User: My starting design is an antibody Fv against a DUF2867 domain-containing protein from Nocardia.

Target: MPTYELVEIPERAALARSSGTDWDYIDSYEIALPPGAPIDPRKWTRKIFFGNPFPDRECDEREHVTADVLAVLDFVVSVLVDDGTVTITSLVKYRNRWGRRYFAVVRPFHRRLVPWMLARAARSFAR

Starting design: VH: EVQLLESGGGLVQPGGSLRLSCAASGFTFSSYRMSWVRQAPGKGLEWVSSIYRNSGSTYYADSVKGRFTISRDNSKNTLYLQMNSLRAEDTAVYYCAREPRRRLASPDDEPVWGQGTTVTVSS VL: QAVLTQPASLSASPGASASLTCTLRSGISVRLYSIYWYQQKPGSPPQYLLRYWSDSLKQQGSGVPSRFSGSKDASANAGILLISGLQSEDEADYYCMIQDRGALVFGGGTKLTVL

A model of the two together, with the target as the first chain:
Amino acid sequence: MPTYELVEIPERAALARSSGTDWDYIDSYEIALPPGAPIDPRKWTRKIFFGNPFPDRECDEREHVTADVLAVLDFVVSVLVDDGTVTITSLVKYRNRWGRRYFAVVRPFHRRLVPWMLARAARSFAR
Amino acid sequence: EVQLLESGGGLVQPGGSLRLSCAASGFTFSSYRMSWVRQAPGKGLEWVSSIYRNSGSTYYADSVKGRFTISRDNSKNTLYLQMNSLRAEDTAVYYCAREPRRRLASPDDEPVWGQGTTVTVSS
Amino acid sequence: QAVLTQPASLSASPGASASLTCTLRSGISVRLYSIYWYQQKPGSPPQYLLRYWSDSLKQQGSGVPSRFSGSKDASANAGILLISGLQSEDEADYYCMIQDRGALVFGGGTKLTVL
């Protein structure tokens, strides 16, 4: 069973950290980089999300940032490949009280689904 | 028991060189980021340099960039700091530190500091 | 502008509580950093006390009494070290630290006097 862990946001997730300062919700999940897996963060985003469902914002050699603005909240997703790990970070800012309520409903599913998708992507690349 | 033991400090003239060593024991040295932190007499803590687990990334304070080189030998469980072009303001106690991990599951994730070695730069 | 700002000194009576602050400069958010705390007595190396990211991701240093605790005050953009039930041996210098982009960044330290 692939092992992911809940972690603090990686210090070298520079693009995620520069994307805003007033986030209402932040989490990060990390998994070991499988031997022979790609180091390109865009390939990881595509594997994790079965494509690239969100608009690109920024990318460098280690980090791919996507983001979107919904009616009631804004969010940023960062995928960082660094130091022998892959980390997915989600940052959410509520635009109003309805955004807070919406994400309160989504949060338990997000906390299960995101790490599962990360682990699945790692298994897929470990072949 | 986790231990970090610094050595190589001493008295040196301005413009001189010293090499500090830090012997690590009691943990898997190759699994941790390591750093040097210094403290001038009567002053606060100042970060000097950090090195990632496989020597793939190194970082330096602006005050030492170009003069100091951090390195590690994972086969000898030893961290090094080569200090060149020393100045009076480099006079300090130099501490070796094991940096914490982002996971918080055990005491193995805590930072650990050595006892320090004194460098005096004086004519 | 200093990245981390701590008051230079603080005094409190034995048995009381002390609240030591570590304020991050404008442009960076305490919500994005784990705040580390160290105690240093004269002639000794710094001793790790604790780190605080959130109530669910925090760590008490080995052997550190439970009367030491960490928190964050997001409205003040600050990390907080709370020392309750102050004892005379708590008189020391206290440093906060963050990890930032490969560097360790220290506050200037607070000298706590217990009198």
């Amino acid at each position: 069973m692939p092992t992911y862990e809940l972690v603090e946001i990686p210090e070298r997730a520079a693009l995620a950290r520069s994307s805003g300062t007033d986030w209402d919700y932040i989490d990060s999940y990390e998994i070991a980089l499988p031997p022979g897996a790609p180091i390109d963060p865009r390939k990881w985003t595509r594997k994790i999300f079965f494509g690239n469902p969100f608009p690109d914002r920024e990318c460098d050699e280690r980090e791919h940032v996507t983001a979107d603005v919904l009616a009631v909240l804004d969010f940023v997703v960062s995928v960082l490949v660094d130091d022998g790990t892959v980390t997915i970070t989600s940052l959410v800012k509520y635009r109003n009280r309805w955004g807070r309520r919406y994400f309160a409903v989504v949060r338990p599913f997000h906390r299960r689904l995101v790490p599962w998708m990360l682990a699945r992507a790692a298994r897929s690349f470990a072949r | 028991e986790v231990q970090l033991l610094e050595s190589g400090g001493g008295l040196v003239q301005p413009g001189g060189s010293l090499r500090l060593s830090c012997a690590a024991s009691g943990f898997t040295f190759s699994s941790y980021r390591m750093s040097w932190v210094r403290q001038a007499p009567g002053k606060g803590l100042e970060w000097v340099s950090s090195i990632y687990r496989n020597s793939g990334s190194t970082y330096y304070a602006d005050s030492v960039k170009g003069r100091f080189t951090i390195s590690r030998d994972n086969s000898k469980n030893t961290l090094y700091l080569q200090m060149n072009s020393l100045r009076a303001e480099d006079t300090a106690v130099y501490y070796c530190a094991r940096e914490p991990r982002r996971r918080l599951a055990s005491p193995d994730d805590e930072p650990v500091w050595g006892q320090g070695t004194t460098v005096t730069v004086s004519s | 502008q200093a990245v981390l700002t701590q008051p230079a000194s603080l005094s409190a009576s034995p048995g009381a509580s002390a609240s030591l602050t570590c304020t991050l400069r404008s442009g960076i958010s305490v919500r994005l950093y784990s705040i580390y705390w160290y105690q240093q007595k004269p002639g000794s190396p710094p001793q790790y006390l604790l780190r605080y990211w959130s109530d669910s991701l925090k760590q008490q240093g080995s052997g550190v009494p439970s009367r030491f605790s960490g928190s964050k005050d997001a409205s003040a953009n600050a990390g907080i070290l709370l020392i309750s039930g102050l004892q005379s041996e708590d008189e020391a210098d206290y440093y906060c630290m963050i990890q930032d982009r490969g560097a360790l960044v220290f506050g200037g330290g607070t000298k706590l006097t217990v009198l």

How does it sit?

Reply: The complexes described here are computer models, and every binding outcome is predicted from them rather than measured. HC and LC mark the binder's heavy and light chains, unprefixed residues are the target's, and numbering runs sequentially along each chain.

Heavy-chain arginines pair with target acids: HC R33 with E11, HC R53 with D83, HC R102 with E30, and HC R103 with E5 and E30. LC W53 and LC L57 lie along the loop from L6 to I9.

User: LC S56, in CDR-L2, has no lasting target contact. How should the LC S56E variant rank against the start?

Reply: Far above it in predicted binding. The glutamate forms a salt bridge with R111 on a target helix, probably supplying charge and reach that serine lacks. This becomes the working design.

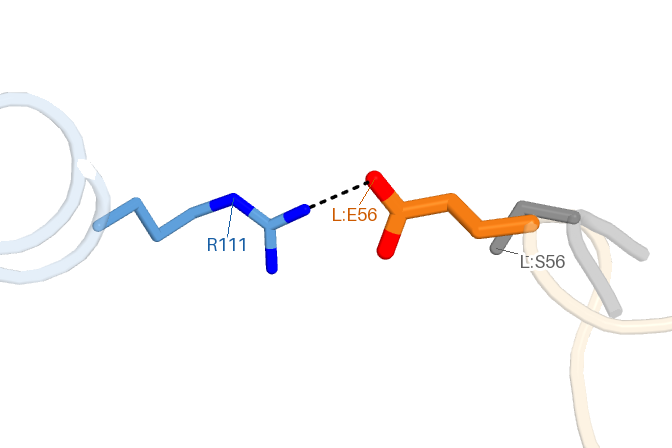
LC S56E beside R111, with the old side chain gray, the new one orange and target residues blue. In every panel, a dashed line is a polar contact in that particular model; the description keeps to bonds found in a majority of the models.

User: LC L57 rests against L6, V7 and E8. Up, down or flat for LC L57K?

Reply: Sharply down, the models say. Lysine finds no stable partner, and the bridge to R111 disappears too. This patch seems to prefer a nonpolar side chain, so leucine stays.

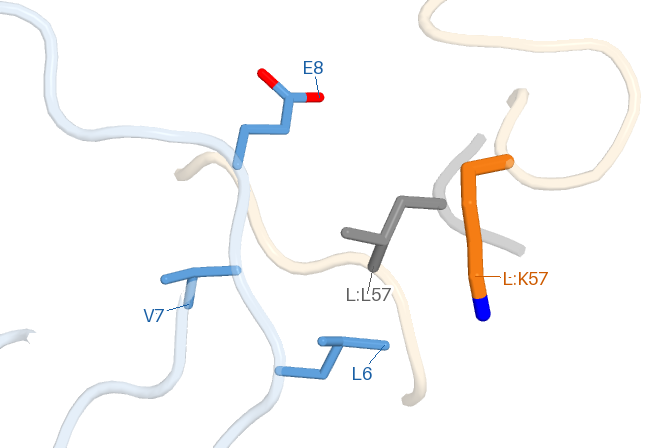
LC L57K with target L6, V7 and E8.

User: Framework residue LC R51 pairs with E8. Say we engineer LC R51S: gain, loss or no real change?

Reply: A predicted loss. Serine makes no lasting contact, presumably being too short and lacking the charge to hold E8.

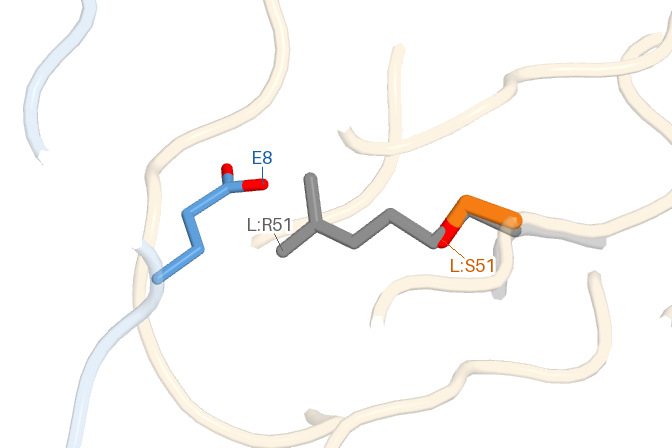
LC R51S with target E8.

User: HC S55 in CDR-H2 has no regular partner, and HC A105 in CDR-H3 grazes E5. How would HC S55D with HC A105R change engagement?

Reply: They are expected to strengthen it. The aspartate bridges to R12, despite sitting near acidic D82, while the arginine lies against E5 and pairs with it. Charge matching likely helps, though this variant cannot divide the credit. Both edits join the working design.

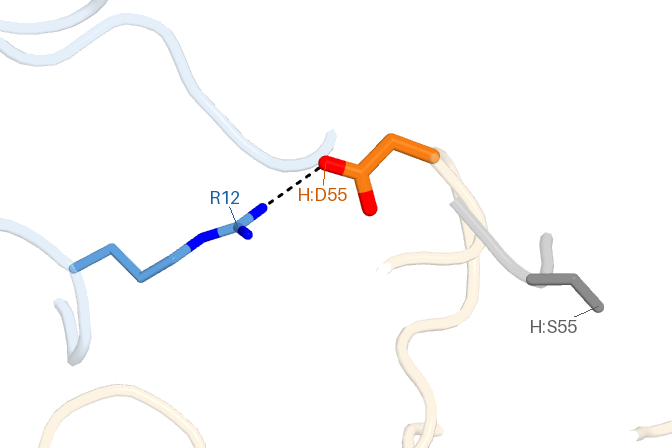
HC S55D with target R12, the old binder overlaid on the new pose.

User: LC W53 leans on E8 and I9. Where does LC W53F rank against the working design?

Reply: About level in the predictions. Phenylalanine touches the same residues, suggesting the larger ring is dispensable. The edit is not adopted.

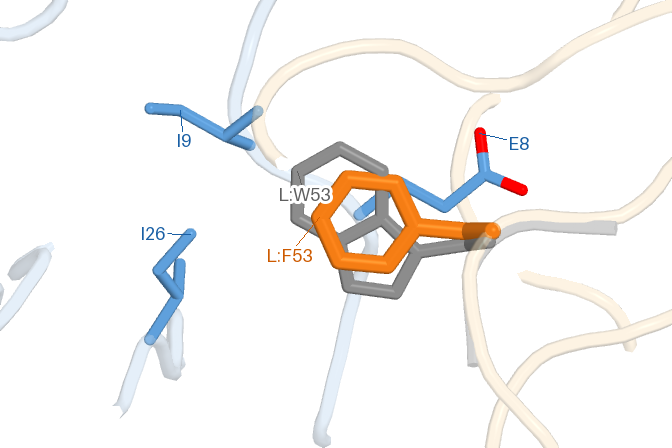
LC W53F with target E8, I9 and I26.

User: HC Y52, in CDR-H2, lies against R12. Does HC Y52N send binding up, down or leave it flat?

Reply: Down, as modelled. Asparagine hardly reaches R12, and HC R33 loses its bridge to E11. The tyrosine may both cover the target and support neighbouring contacts.

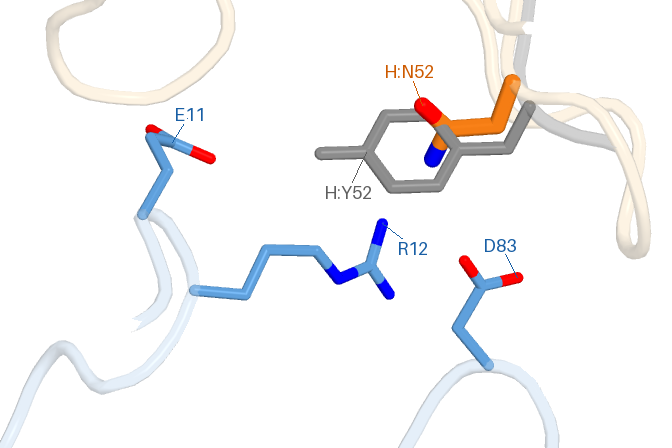
HC Y52N with target E11, R12 and D83.

User: LC S34, in CDR-L1, hydrogen-bonds to E8, and LC W53 covers E8 and I9. Gain, loss or no real change from LC S34N with LC W53K?

Reply: A large predicted loss. The models give no reliable placement for this variant, so contacts cannot explain the result or single out either edit.

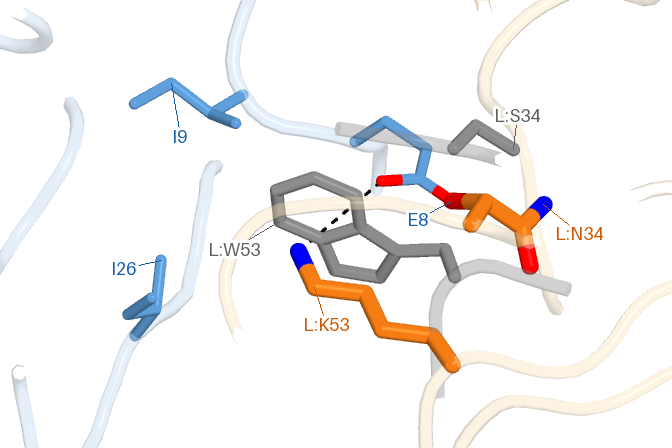
LC W53K and LC S34N with target E8, I9 and I26.

User: HC N54 touches D83 and hydrogen-bonds to its side chain and backbone. How would HC N54V change engagement, combined with LC W53F over E8 and I9?

Reply: The pair is predicted to strengthen it. Valine fits against D83 and G84, and the backbones of HC R53, HC V54 and HC D55 all bond to D83. The phenylalanine touches E8, I9 and I26. Since LC W53F alone is neutral, valine probably drives the gain, perhaps by seating CDR-H2 better. Both edits are carried forward.

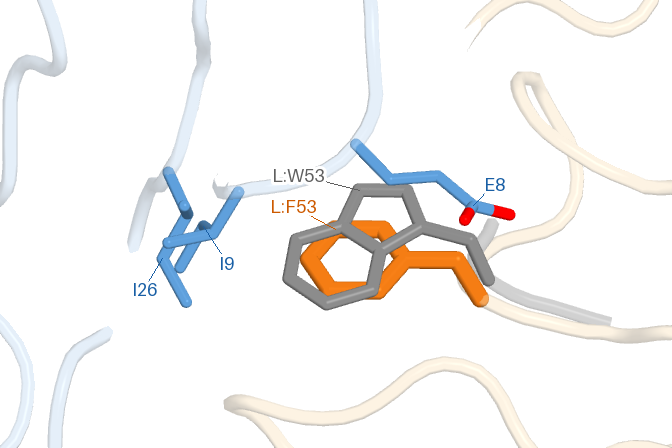
LC W53F with target E8, I9 and I26.

User: HC R33, in CDR-H1, pairs with E11, while HC V54 meets D83 and G84. How does HC R33P with HC V54S rank?

Reply: Below the working design, by prediction. Proline gives up the salt bridge. Serine bonds to D83, but the G84 contact and the loop's backbone bonds to D83 go. Either edit could be responsible.

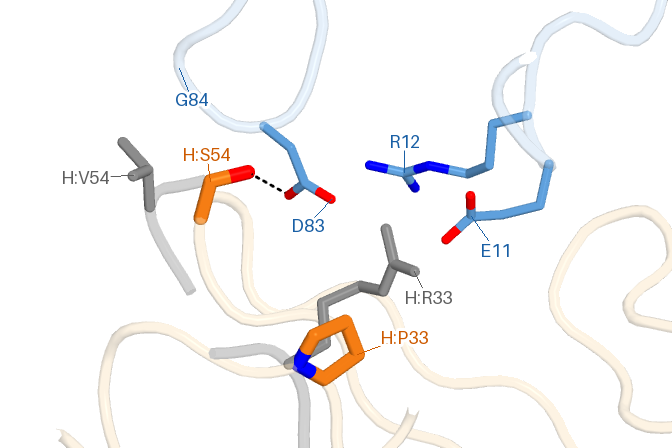
HC V54S and HC R33P with target E11, R12, D83 and G84.

User: HC D55 bridges to R12, and its backbone bonds to D83. Up, down or flat for HC D55Y?

Reply: Predicted binding goes down. Tyrosine holds neither partner, so bulk seems a poor substitute for an acid facing R12.

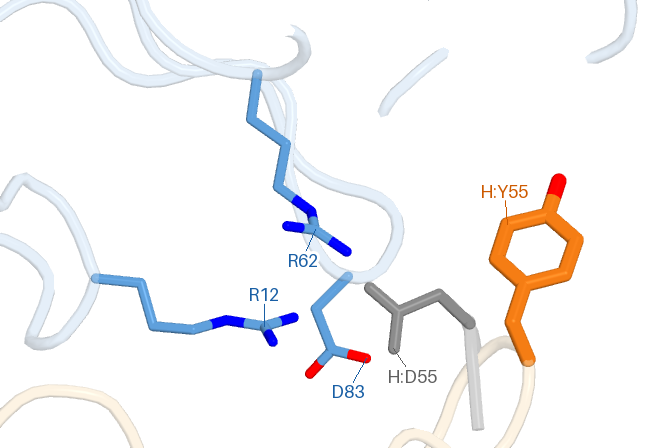
HC D55Y with target R12, R62 and D83.

User: HC V54 sits on D83 and G84, while LC E56 touches L6 and pairs with R111. Say we introduce HC V54R and LC E56K: gain, loss or neither?

Reply: A computed loss. Arginine keeps valine's contacts, but its neighbours lose their backbone bonds to D83. Lysine still touches L6 but puts a positive charge beside R111. Repulsion is a plausible cause, although the edits are not separated.

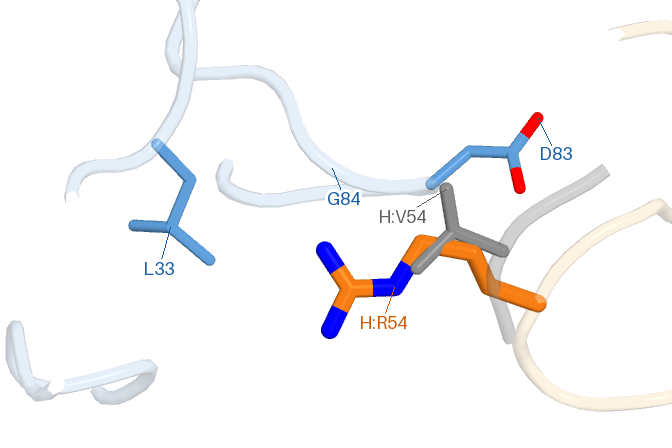
HC V54R with target L33, D83 and G84.

User: Returning to HC D55, which contacts R12 and D83, how would HC D55S change engagement?

Reply: It weakens the modelled engagement. Serine keeps the backbone bond to D83 but loses the R12 bridge, and HC R53 stops pairing with D83. With both small and large neutral replacements falling short, the negative charge appears useful.

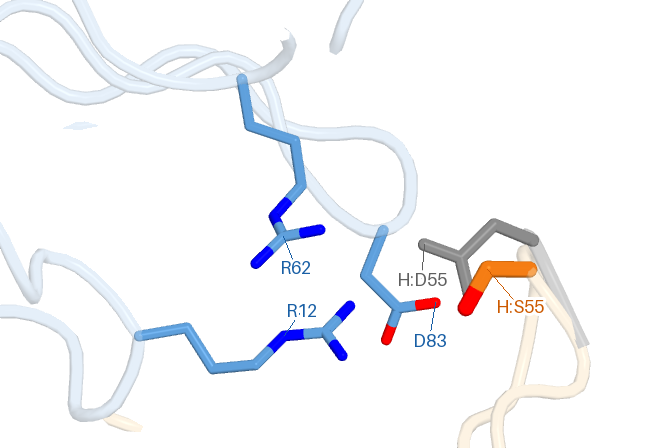
HC D55S with target R12, R62 and D83.

User: LC F53 covers E8, I9 and I26. How should LC F53Y rank?

Reply: Roughly level with the working design in predicted binding. Tyrosine retains E8 and I9, though not I26, and its hydroxyl brings no evident benefit. Phenylalanine stays.

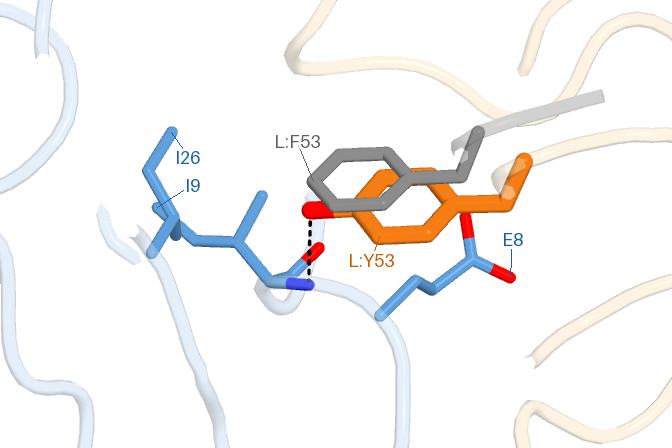
LC F53Y with target E8, I9 and I26.

User: LC S34 bonds to E8, and LC L57 spans L6 to E8. Up, down or flat for LC S34A with LC L57H?

Reply: Far down in the predictions. Alanine touches E8 without the hydrogen bond, and histidine reaches only L6. A new bond from LC Y36 to E8 apparently cannot compensate. A looser hold on this loop is the likely cause, and either edit may contribute.

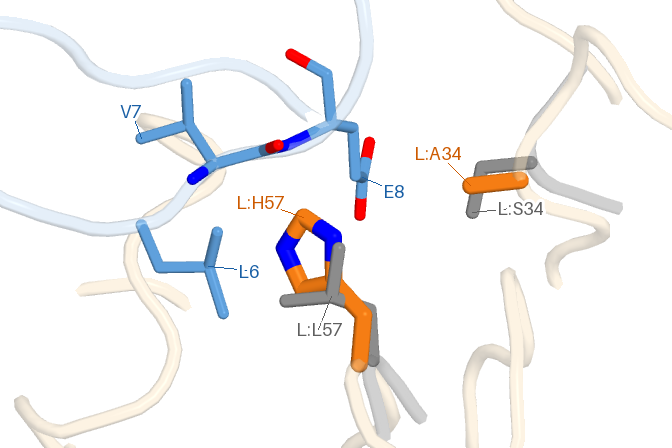
LC L57H and LC S34A with target L6, V7 and E8.

User: HC R53 holds D83 through a salt bridge and hydrogen bonds, and LC R31 bonds to the backbone of W23. Gain, loss or no real change with HC R53Y and LC R31G?

Reply: A loss is expected. Tyrosine only brushes D83, glycine only brushes I26, and neighbouring CDR-H2 backbone bonds to D83 vanish. Removing either arginine could account for it.

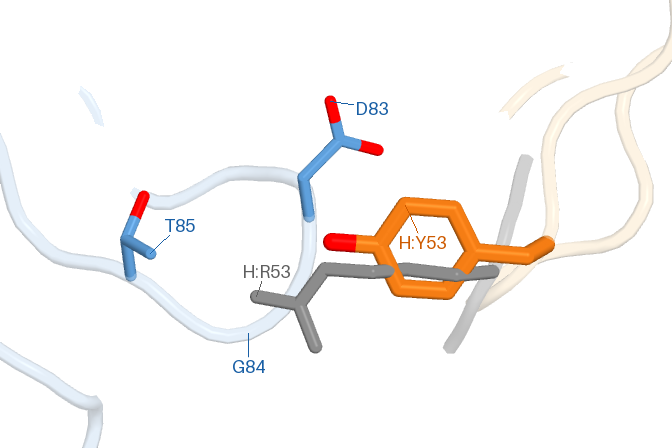
HC R53Y with target D83, G84 and T85.

User: LC F53 contacts E8, I9 and I26, and LC E56 contacts L6 and R111. How would LC F53L with LC E56D change engagement?

Reply: They leave predicted engagement about unchanged. Leucine just skims E8 and I9, while aspartate loses L6 but preserves the R111 bridge. That charge pair may matter more than snug packing at these positions. Neither edit is kept.

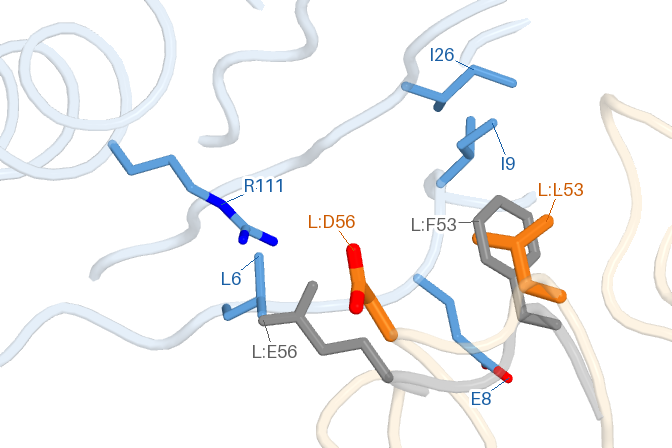
LC F53L and LC E56D with target L6, E8, I9, I26 and R111.

User: HC Y52 now hydrogen-bonds to E11 and lies against E11, R12 and D83. Where does HC Y52F rank?

Reply: Below the working design, as computed. The ring still meets R12 and D83 but loses E11, and HC R102 sheds bonds to E8, E11 and D82. CDR-L3 gains backbone bonds to E11, yet the missing hydroxyl seems to matter more.

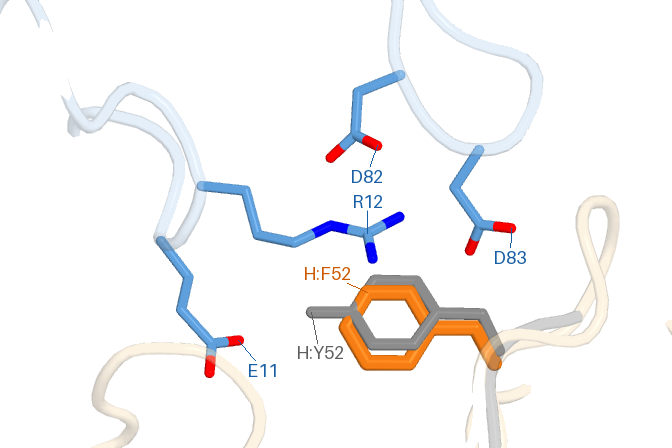
HC Y52F with target E11, R12, D82 and D83.

User: Which design ranks highest overall?

Reply: The variant carrying HC N54V, HC S55D, HC A105R, LC W53F and LC S56E. It is predicted to bind far better than the start, with a confidently modelled interface.

Final design: VH: EVQLLESGGGLVQPGGSLRLSCAASGFTFSSYRMSWVRQAPGKGLEWVSSIYRVDGSTYYADSVKGRFTISRDNSKNTLYLQMNSLRAEDTAVYYCAREPRRRLRSPDDEPVWGQGTTVTVSS VL: QAVLTQPASLSASPGASASLTCTLRSGISVRLYSIYWYQQKPGSPPQYLLRYFSDELKQQGSGVPSRFSGSKDASANAGILLISGLQSEDEADYYCMIQDRGALVFGGGTKLTVL

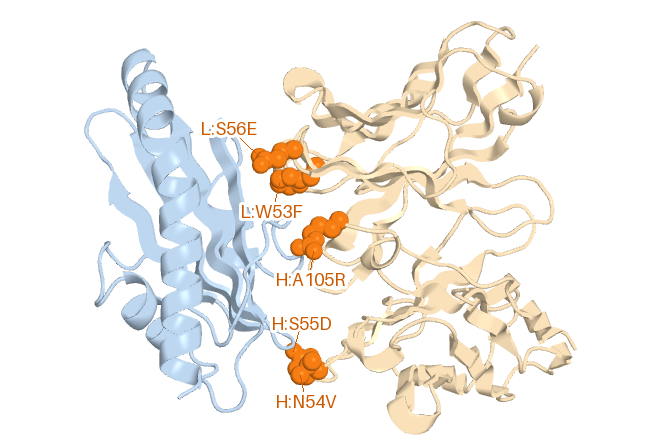
The final complex, with the target pale blue, the binder pale orange and side chains that differ from the start as orange spheres.

User: What does this target want from a binder?

Reply: The predictions favor locally matched charges: an acid at LC 56 facing R111, aspartate at HC 55 facing R12, and arginine at LC 51 facing E8. Arginines at HC 33, HC 53 and HC 105 also appear to suit E11, D83 and E5 respectively, though that evidence comes from paired edits.

They also favor leucine at LC 57 along L6 to E8, valine at HC 54 against D83 and G84, and tyrosine, hydroxyl included, at HC 52. LC 53 is more forgiving, accepting tryptophan, phenylalanine, tyrosine and, in a paired edit, leucine.

They argue against lysine at LC 57, positive charge beside R111, and removing those salt bridges. Serine is the prudent choice at LC 34, since both variants replacing it fall far behind, although each carries another edit.